# Designing a nanobody against a bacterial DUF4291 protein

The target is a bacterial DUF4291 domain-containing protein.

Target sequence: MQRQILAAYDSEGIYVYQAFKPSIAEEALRKGTFGKGFNMERMTWIKPSFGWMLYRSGYATKHRQESILKIKLTHEGFQEILKQAIPTSFDRDIFASERDWKRSLDKSEVRYQWDPDRDLSLRRLEHRALQLGIRGSVVQSYANNWIIKVEEVTQLARDIQNAIKNKSKEMPQTPEEKVLQVSKDIEKFLRITHENSLNRY

Starting nanobody, numbered sequentially rather than by an antibody scheme: QVQLVESGGGLVQAGDSLRLSCAASGRDFTVFAMGWFRQAPGKERERVASINWLSGITDYADSVKGRFTISRDNAKRTLYLQMNTLKPEDTAVYYCAAREGGKWDYWGQGTQVTVSS

A model of the two together, with the target as the first chain:
């Protein structure tokens, strides 16, 4: 329903998540960016939502997703990714025809989709989470120029899963996510919705 | 409201080059795409080239691929069409257009391009 970019960010940059097999994640943690084992020739997906990352990776238990990285990007790099994004499915409010859409998608190095966001228990939320697929020169810029730091949150994910299994009344502390403001052009192209069109504030 | 004003048309010889410009104005205007269309006498208007305004992704009619180049300057809100290796078949009124949604809603007045042999 609502499409808003909810993310952890500060004045320096914005966090996104990816999950990989341990060997790729270990190299990235050691180098501070992707290195040996990471395939620059394939599309890779970044997600601002921690809850979505938990869902997608099964709390870091799924095959080839046993390690979750929390990656801080420059704001400029994230904005550059958003500017290139083409929706993964035909949107007649953005494109004049399916042919125009498909041609744009085939040429683009960034694509986006909105999926139902998830809480820490993996229940569907009423708002959607952004996923961004990046490839080609965008992946190279991402890895070489835009990553500020790489952290691992695999144990946090597993601690959350254990807290849920044990019906603990206390959850591990997780990053606060808040609405990321973007330009009007980006809002229109990504089909970002405002929380409420009524002027309550 | 969006206003589009074309310039750069004229009379040229076959094989020559010509550059069209389209200045866009209007407060708080956001468009998904801009493009160039053309209409020869007695013919239907046809799309020549378009550019996704934010991403810069371009698309061309087959008849102009390799000869025409669309570009934009977002800061100046200006669209360009560089037309190389012009042919008499390129003779038409050229229109700048903008798409705020799924349809081309805004149009310029047009600029004449005439290519003589």
């Amino acid at each position: 329903m609502q499409r808003q970019i909810l993310a952890a960010y500060d004045s320096e940059g914005i966090y996104v998540y990816q999950a990989f097999k341990p060997s790729i994640a270990e190299e990235a943690l050691r180098k501070g960016t992707f290195g040996k084992g990471f395939n620059m020739e394939r599309m890779t997906w970044i997600k601002p939502s921690f809850g979505w990352m938990l869902y997608r990776s099964g709390y870091a238990t799924k095959h080839r997703q046993e390690s979750i990285l929390k990656i801080k990007l420059t704001h400029e790099g994230f904005q550059e990714i958003l500017k290139q994004a083409i929706p993964t499915s035909f949107d007649r409010d953005i494109f004049a025809s399916e042919r125009d859409w498909k041609r744009s998608l085939d040429k683009s190095e960034v694509r986006y989709q909105w999926d139902p966001d998830r809480d820490l228990s993996l229940r569907r939320l009423e708002h959607r989470a952004l996923q961004l697929g990046i490839r080609g020169s965008v992946v190279q810029s991402y890895a070489n120029n835009w990553i500020i730091k790489v952290e691992e949150v695999t144990q946090l994910a597993r601690d959350i899963q254990n807290a849920i299994k044990n019906k603990s009344k206390e959850m591990p502390q997780t990053p606060e996510e808040k609405v990321l403001q973007v330009s009007k052009d980006i809002e229109k192209f990504l089909r970002i919705t405002h929380e409420n069109s009524l002027n309550r504030y | 409201q969006v206003q589009l004003v074309e310039s750069g048309g004229g009379l040229v010889q076959a094989g020559d080059s010509l550059r069209l410009s389209c200045a866009a104005s209007g407060r708080d205007f956001t468009v998904f795409a801009m493009g160039w269309f053309r209409q020869a006498p007695g013919k239907e208007r046809e799309r020549v080239a378009s550019i996704n305004w934010l991403s810069g992704i371009t698309d061309y009619a087959d008849s102009v691929k390799g000869r025409f180049t669309i570009s934009r300057d977002n800061a100046k809100r200006t669209l360009y069409l560089q037309m190389n290796t012009l042919k008499p078949e390129d003779t038409a009124v050229y229109y700048c257009a903008a798409r705020e949604g799924g349809k081309w809603d805004y149009w310029g007045q047009g600029t004449q391009v005439t290519v003589s042999s």

Every structure and every effect on binding described here comes from computation, not experiment.

## CDR3 and CDR2

The first candidate carries G102N in CDR3. The starting nanobody has no reliable docked position, so its Gly102 has no known partners. Per the model, binding moves downward. The variant cannot be placed confidently either, leaving no contacts to explain the drop, and the starting design remains the current lead.

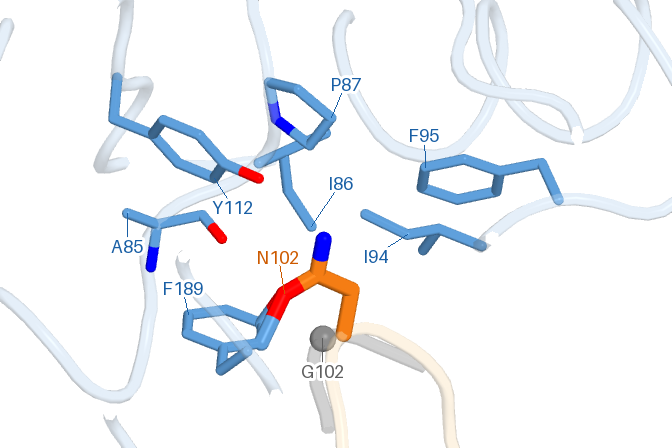
G102N near target Ile94, Phe95 and Phe189, with the old binder laid onto the new pose, the old residue in gray, the new one in orange and target residues in blue. Each close-up shows one of several predicted models, with close polar atoms joined by dashes; the discussion ignores those that don't recur across predictions.

Next come L54Y in CDR2 and R99Y in CDR3, again at positions without known contacts. In silico, affinity improves greatly, and this becomes the current lead. The binder's Tyr54 rests on target Phe189, while its Tyr99 hydrogen-bonds to the backbone of target Arg92 and lies against Phe95 and Ala96. Aromatic rings plausibly suit these nonpolar surfaces, though neither mutation can be credited alone.

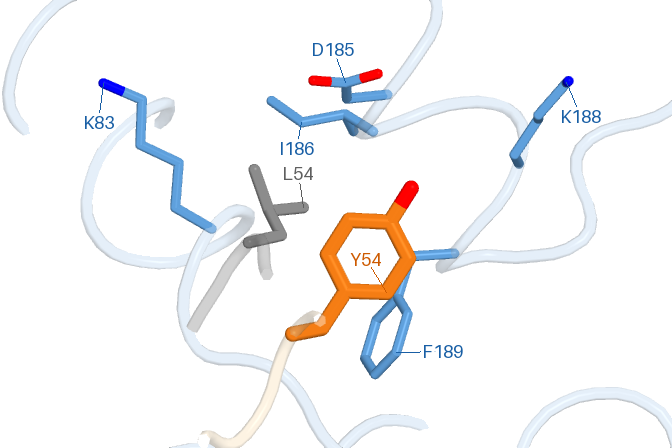
L54Y beside target Lys83, Asp185, Ile186, Lys188 and Phe189.

N52L and Y54L follow, the latter restoring the original leucine. The binder's Asn52 touches target Phe95 and hydrogen-bonds to the Ile94 backbone, and its Tyr54 touches target Phe189. The complex is predicted to be much more tightly bound, so both mutations carry forward.

Leu52 gives up the hydrogen bond but stays on target Phe95, and Leu54 nestles among target Lys83, Asp185, Ile186 and Phe189. The surroundings shift too: binder Arg47 gains a salt bridge to target Asp100, and binder Ile57 trades target Arg103 for Ile86 and Ser108. Better nonpolar packing probably outweighs the loss of a few hydrogen bonds.

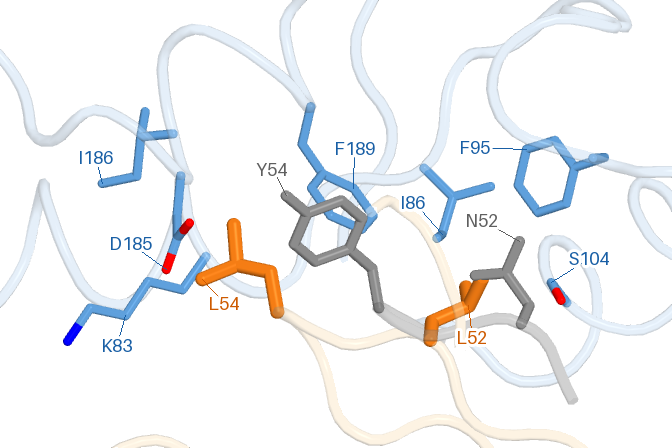
N52L and Y54L among target Lys83, Phe95, Asp185, Ile186 and Phe189.

## The target's Arg92–Ala96 loop and the Phe189 patch

Y99S and G102S both alter CDR3. The binder's Tyr99 now hydrogen-bonds to the backbone of target Arg92 and Phe95 and covers Ile94, Phe95 and Ala96, while its Gly102 only grazes target Arg92 and Asp93. Next to the current lead, this candidate is predicted to bind worse. Ser102 finds the target's Arg92 backbone, but Ser99 holds nothing steadily, and the salt bridge from binder Glu100 to target Lys188 disappears. One new hydrogen bond seems a poor exchange for the ring.

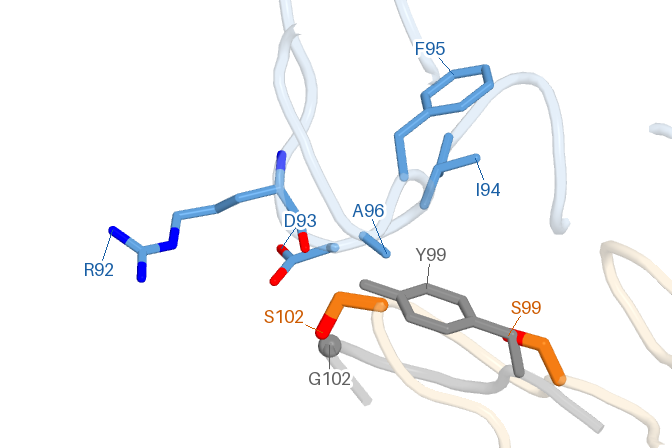
Y99S and G102S along the target loop from Arg92 to Ala96.

L54H and G102E replace the leucine in the target's Phe189 patch and the glycine near its Asp93. Predicted binding goes down sharply. His54 keeps only target Asp185 and Phe189, and Glu102 brings a negative charge close to target Asp93. Thinner packing and repulsion could both contribute.

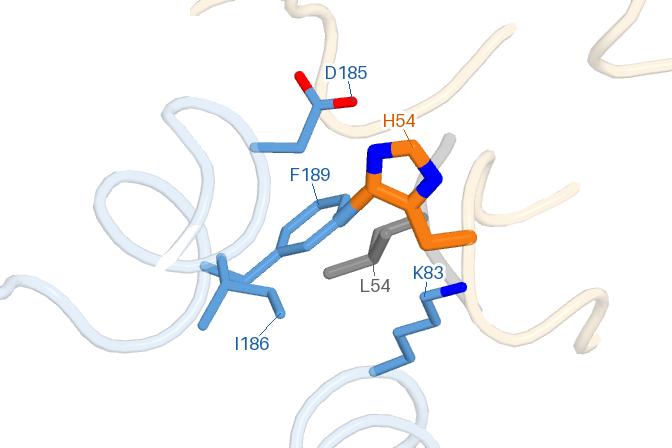
L54H beside target Lys83, Asp185, Ile186 and Phe189.

L54P changes the same leucine, together with G101S at a glycine that brushes target Asp93. Interaction with the target is expected to be strongly disfavoured. Ser101 still only brushes Asp93, while Pro54 retains just target Phe189. New hydrogen bonds form elsewhere, but binder Arg47 loses its salt bridge and binder Ile57 leaves target Ile86 and Ser108. Proline may be too short and rigid to seat CDR2 as leucine does.

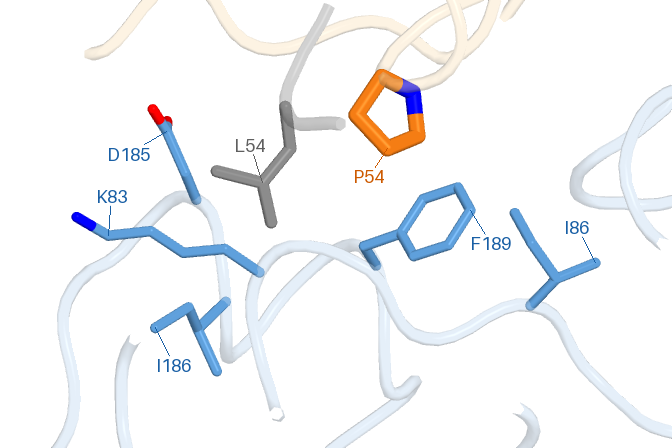
L54P beside target Lys83, Asp185, Ile186 and Phe189.

## CDR2 along the Asp100–Lys107 helix

The next candidate pairs D59N with Y99N. The binder's Asp59 forms salt bridges with target Arg103 and Lys107, despite sitting near the like-charged target Asp100, and its Tyr99 covers the Arg92–Ala96 loop. The model has binding moving downward. Neutral Asn59 still touches Arg103 but loses both bridges, and Asn99 manages only a hydrogen bond to the target's Ile94 backbone. CDR3 gains backbone hydrogen bonds, which apparently cannot replace the lost charge pairing and packing.

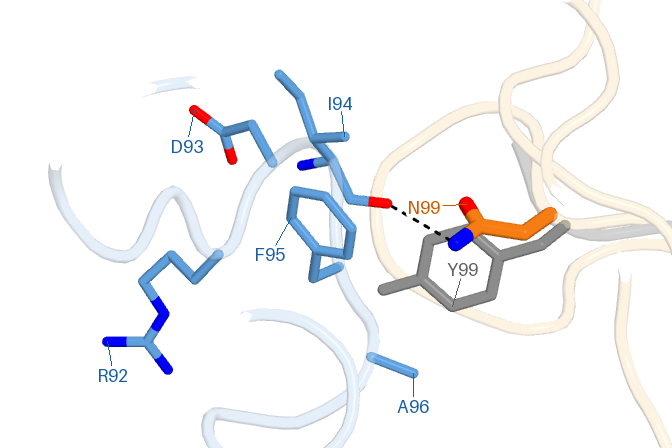
Y99N against target Arg92, Asp93, Ile94, Phe95 and Ala96.

I57E comes alone, at a binder isoleucine lying against target Ile86, Ser104, Lys107 and Ser108. Computed affinity declines steeply. Glu57 hydrogen-bonds to target Ser104 and still touches Lys107, but it loses Ile86 and Ser108, and binder Asp59 loses its bridge to Lys107. Even beside a lysine, this spot appears to prefer a hydrophobic side chain to an acid.

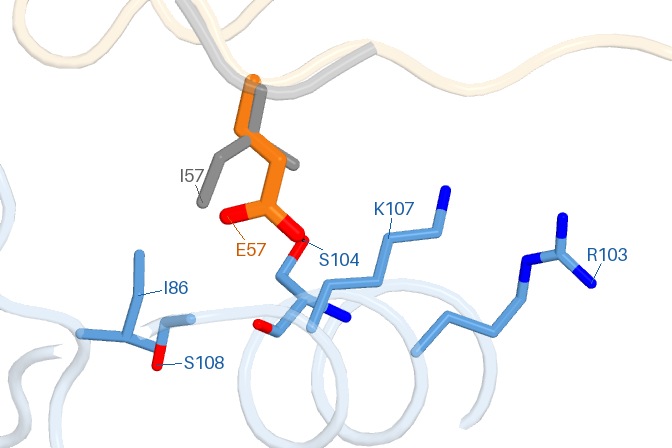
I57E among target Ile86, Ser104, Lys107 and Ser108.

L54I and D59E are conservative swaps at the leucine on the target's Phe189 patch and the aspartate paired with its Arg103 and Lys107. This candidate is modelled to bind worse than the current lead. Glu59 preserves both salt bridges, whereas Ile54 no longer reaches target Ile186. Isoleucine's earlier branch point may fit less well, though the longer acid could also carry a cost.

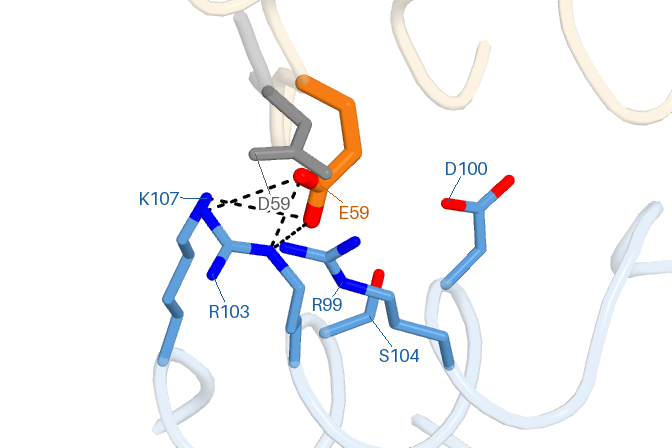
D59E facing target Asp100, Arg103 and Lys107.

T58V and Y99P replace a binder threonine whose backbone hydrogen-bonds to target Lys107, and the tyrosine on the Arg92–Ala96 loop. Predicted binding falls a long way. Val58 keeps the backbone bond, but Pro99 hardly reaches target Ile94, and binder Arg47 loses its bridge to target Asp100. Removing the tyrosine's ring and hydrogen bonds is the likelier cause.

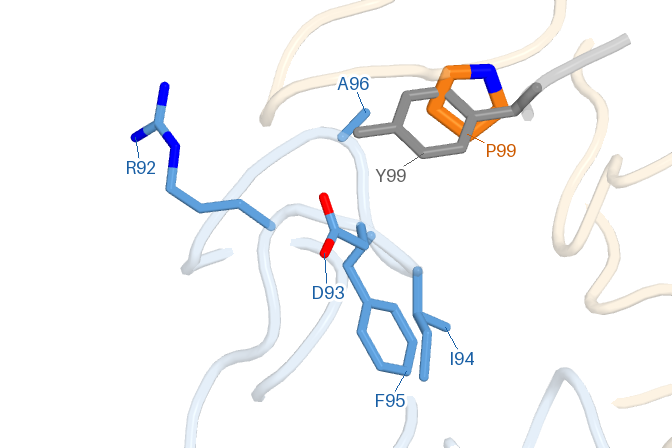
Y99P along the target loop from Arg92 to Ala96.

## Around the target's Ile94, Phe95 and Phe189

L52F and W104F change a binder leucine resting on target Phe95 and a CDR3 tryptophan that skims target Ala96. The interaction is predicted to be heavily disfavoured. Phe52 adds contact with target Phe189, but Phe104 has no steady partner. Binder Phe32 also leaves target Asp93, and binder Glu100 loses its bridge to Lys188. The bulkier residue at 52 may displace its neighbours, or the tryptophan may have been supporting CDR3.

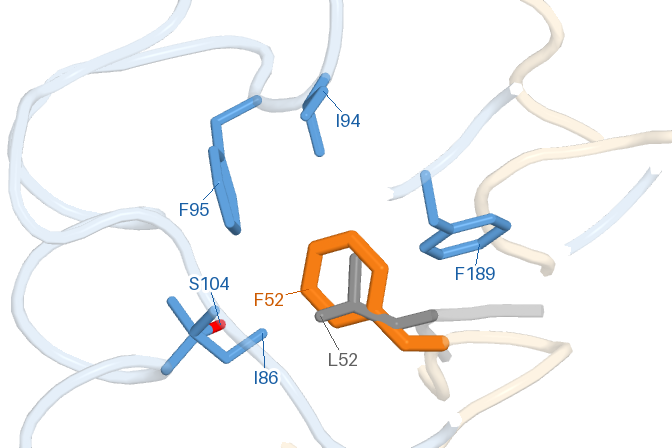
L52F near target Ile94, Phe95 and Phe189.

In CDR1, V31Y and F32K arrive together. The binder's Val31 lightly touches target Lys188 and Phe189, and its Phe32 sits against target Asp93, Ile94, Lys188 and Phe189. Per the model, binding moves far downward. Tyr31 only grazes Phe189, while Lys32 gains a salt bridge to Asp93 and a hydrogen bond to its backbone, keeping the other three contacts. Burying a charge beside nonpolar residues and target Lys188 may cost more than those bonds return.

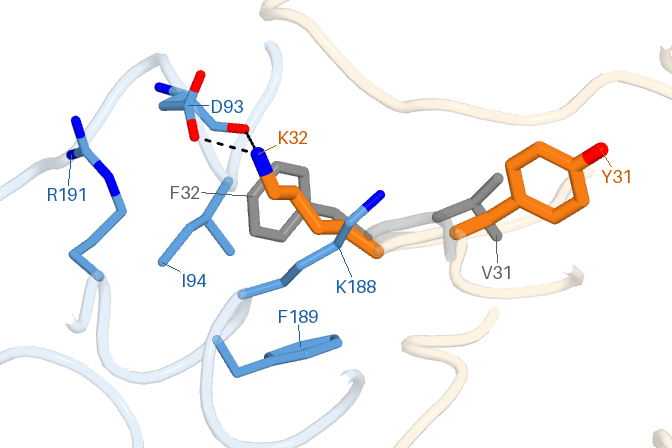
V31Y and F32K near target Asp93, Ile94, Lys188 and Phe189.

## The CDR2 and CDR1 contacts

L52I and D59G alter the leucine on target Phe95 and the aspartate bridging target Arg103 and Lys107. In silico, affinity declines greatly. The nanobody no longer docks convincingly, so contacts cannot apportion the loss, although glycine plainly cannot supply the salt bridges.

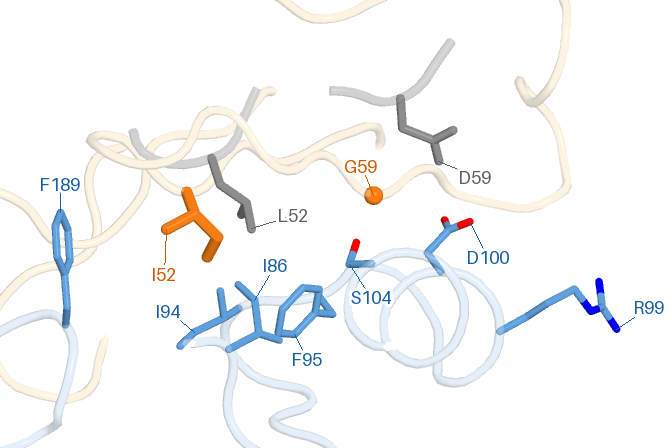
L52I and D59G with target Ile94, Phe95, Asp100 and Phe189.

L54I returns at the target's Phe189 patch, this time with D59T at the same bridging aspartate. The complex is predicted to be far more loosely bound, and again its arrangement is uncertain. The earlier L54I candidate, which differs only in having Glu59, lost less and kept its salt bridges. That suggests the negative charge at binder position 59 matters.

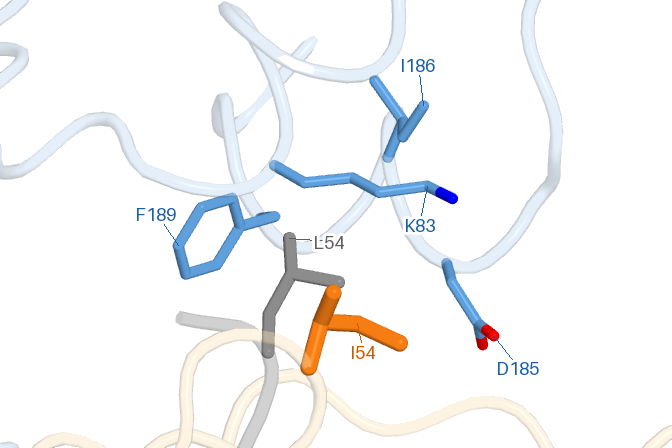
L54I with target Lys83, Asp185, Ile186 and Phe189.

F32M alone replaces the CDR1 ring that lies against target Asp93, Ile94, Lys188 and Phe189. This candidate is predicted to bind better and becomes the current lead. Met32 keeps the last three contacts and lets go of Asp93. A flexible, uncharged chain may settle more comfortably here, but the contacts alone do not explain the gain.

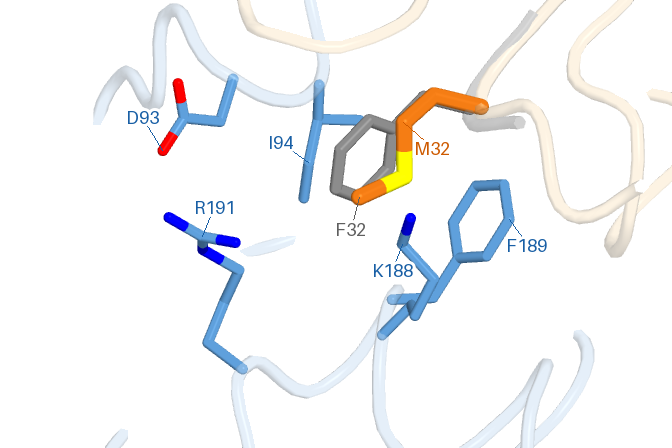
F32M among target Asp93, Ile94, Lys188 and Phe189.

## What this target wants

The best design overall carries F32M, N52L and R99Y. It has a confidently modelled interface and is predicted to bind far better than the starting nanobody.

Its sequence: QVQLVESGGGLVQAGDSLRLSCAASGRDFTVMAMGWFRQAPGKERERVASILWLSGITDYADSVKGRFTISRDNAKRTLYLQMNTLKPEDTAVYYCAAYEGGKWDYWGQGTQVTVSS

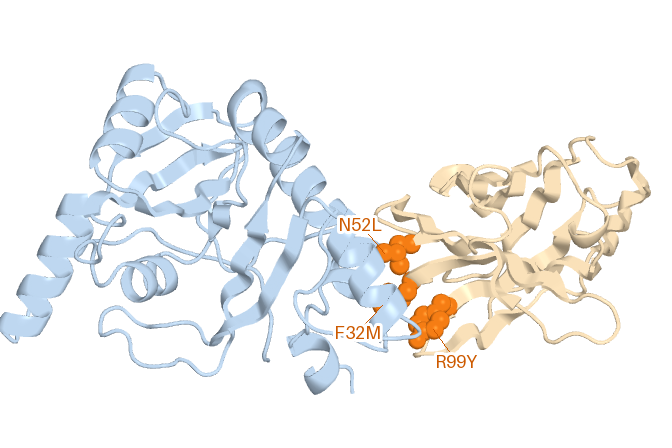
The final complex, with the target in pale blue, the binder in pale orange and side chains that differ from the start as orange spheres.

The predictions favor well-fitted hydrophobic side chains on the binder: Met32 against target Ile94 and Phe189, Leu52 on Phe95, Leu54 reaching Ile186 and Phe189, and Ile57 against Ile86. They also favor the binder's Tyr99, which both covers the target's Arg92–Ala96 loop and hydrogen-bonds to its backbone.

Around this packing, the favored designs keep an acid at binder position 59 for target Arg103 and Lys107, along with salt bridges from binder Arg47 to target Asp100 and from binder Glu100 to target Lys188.

The predictions argue against charges at binder positions 32 and 57, an acid near target Asp93, small residues at 99, and even modest reshaping of the leucines at 52 and 54. Apart from the evidence at 57, these warnings rest on paired mutations and are less certain. Across these candidates, a new hydrogen bond repeatedly fails to make up for lost packing.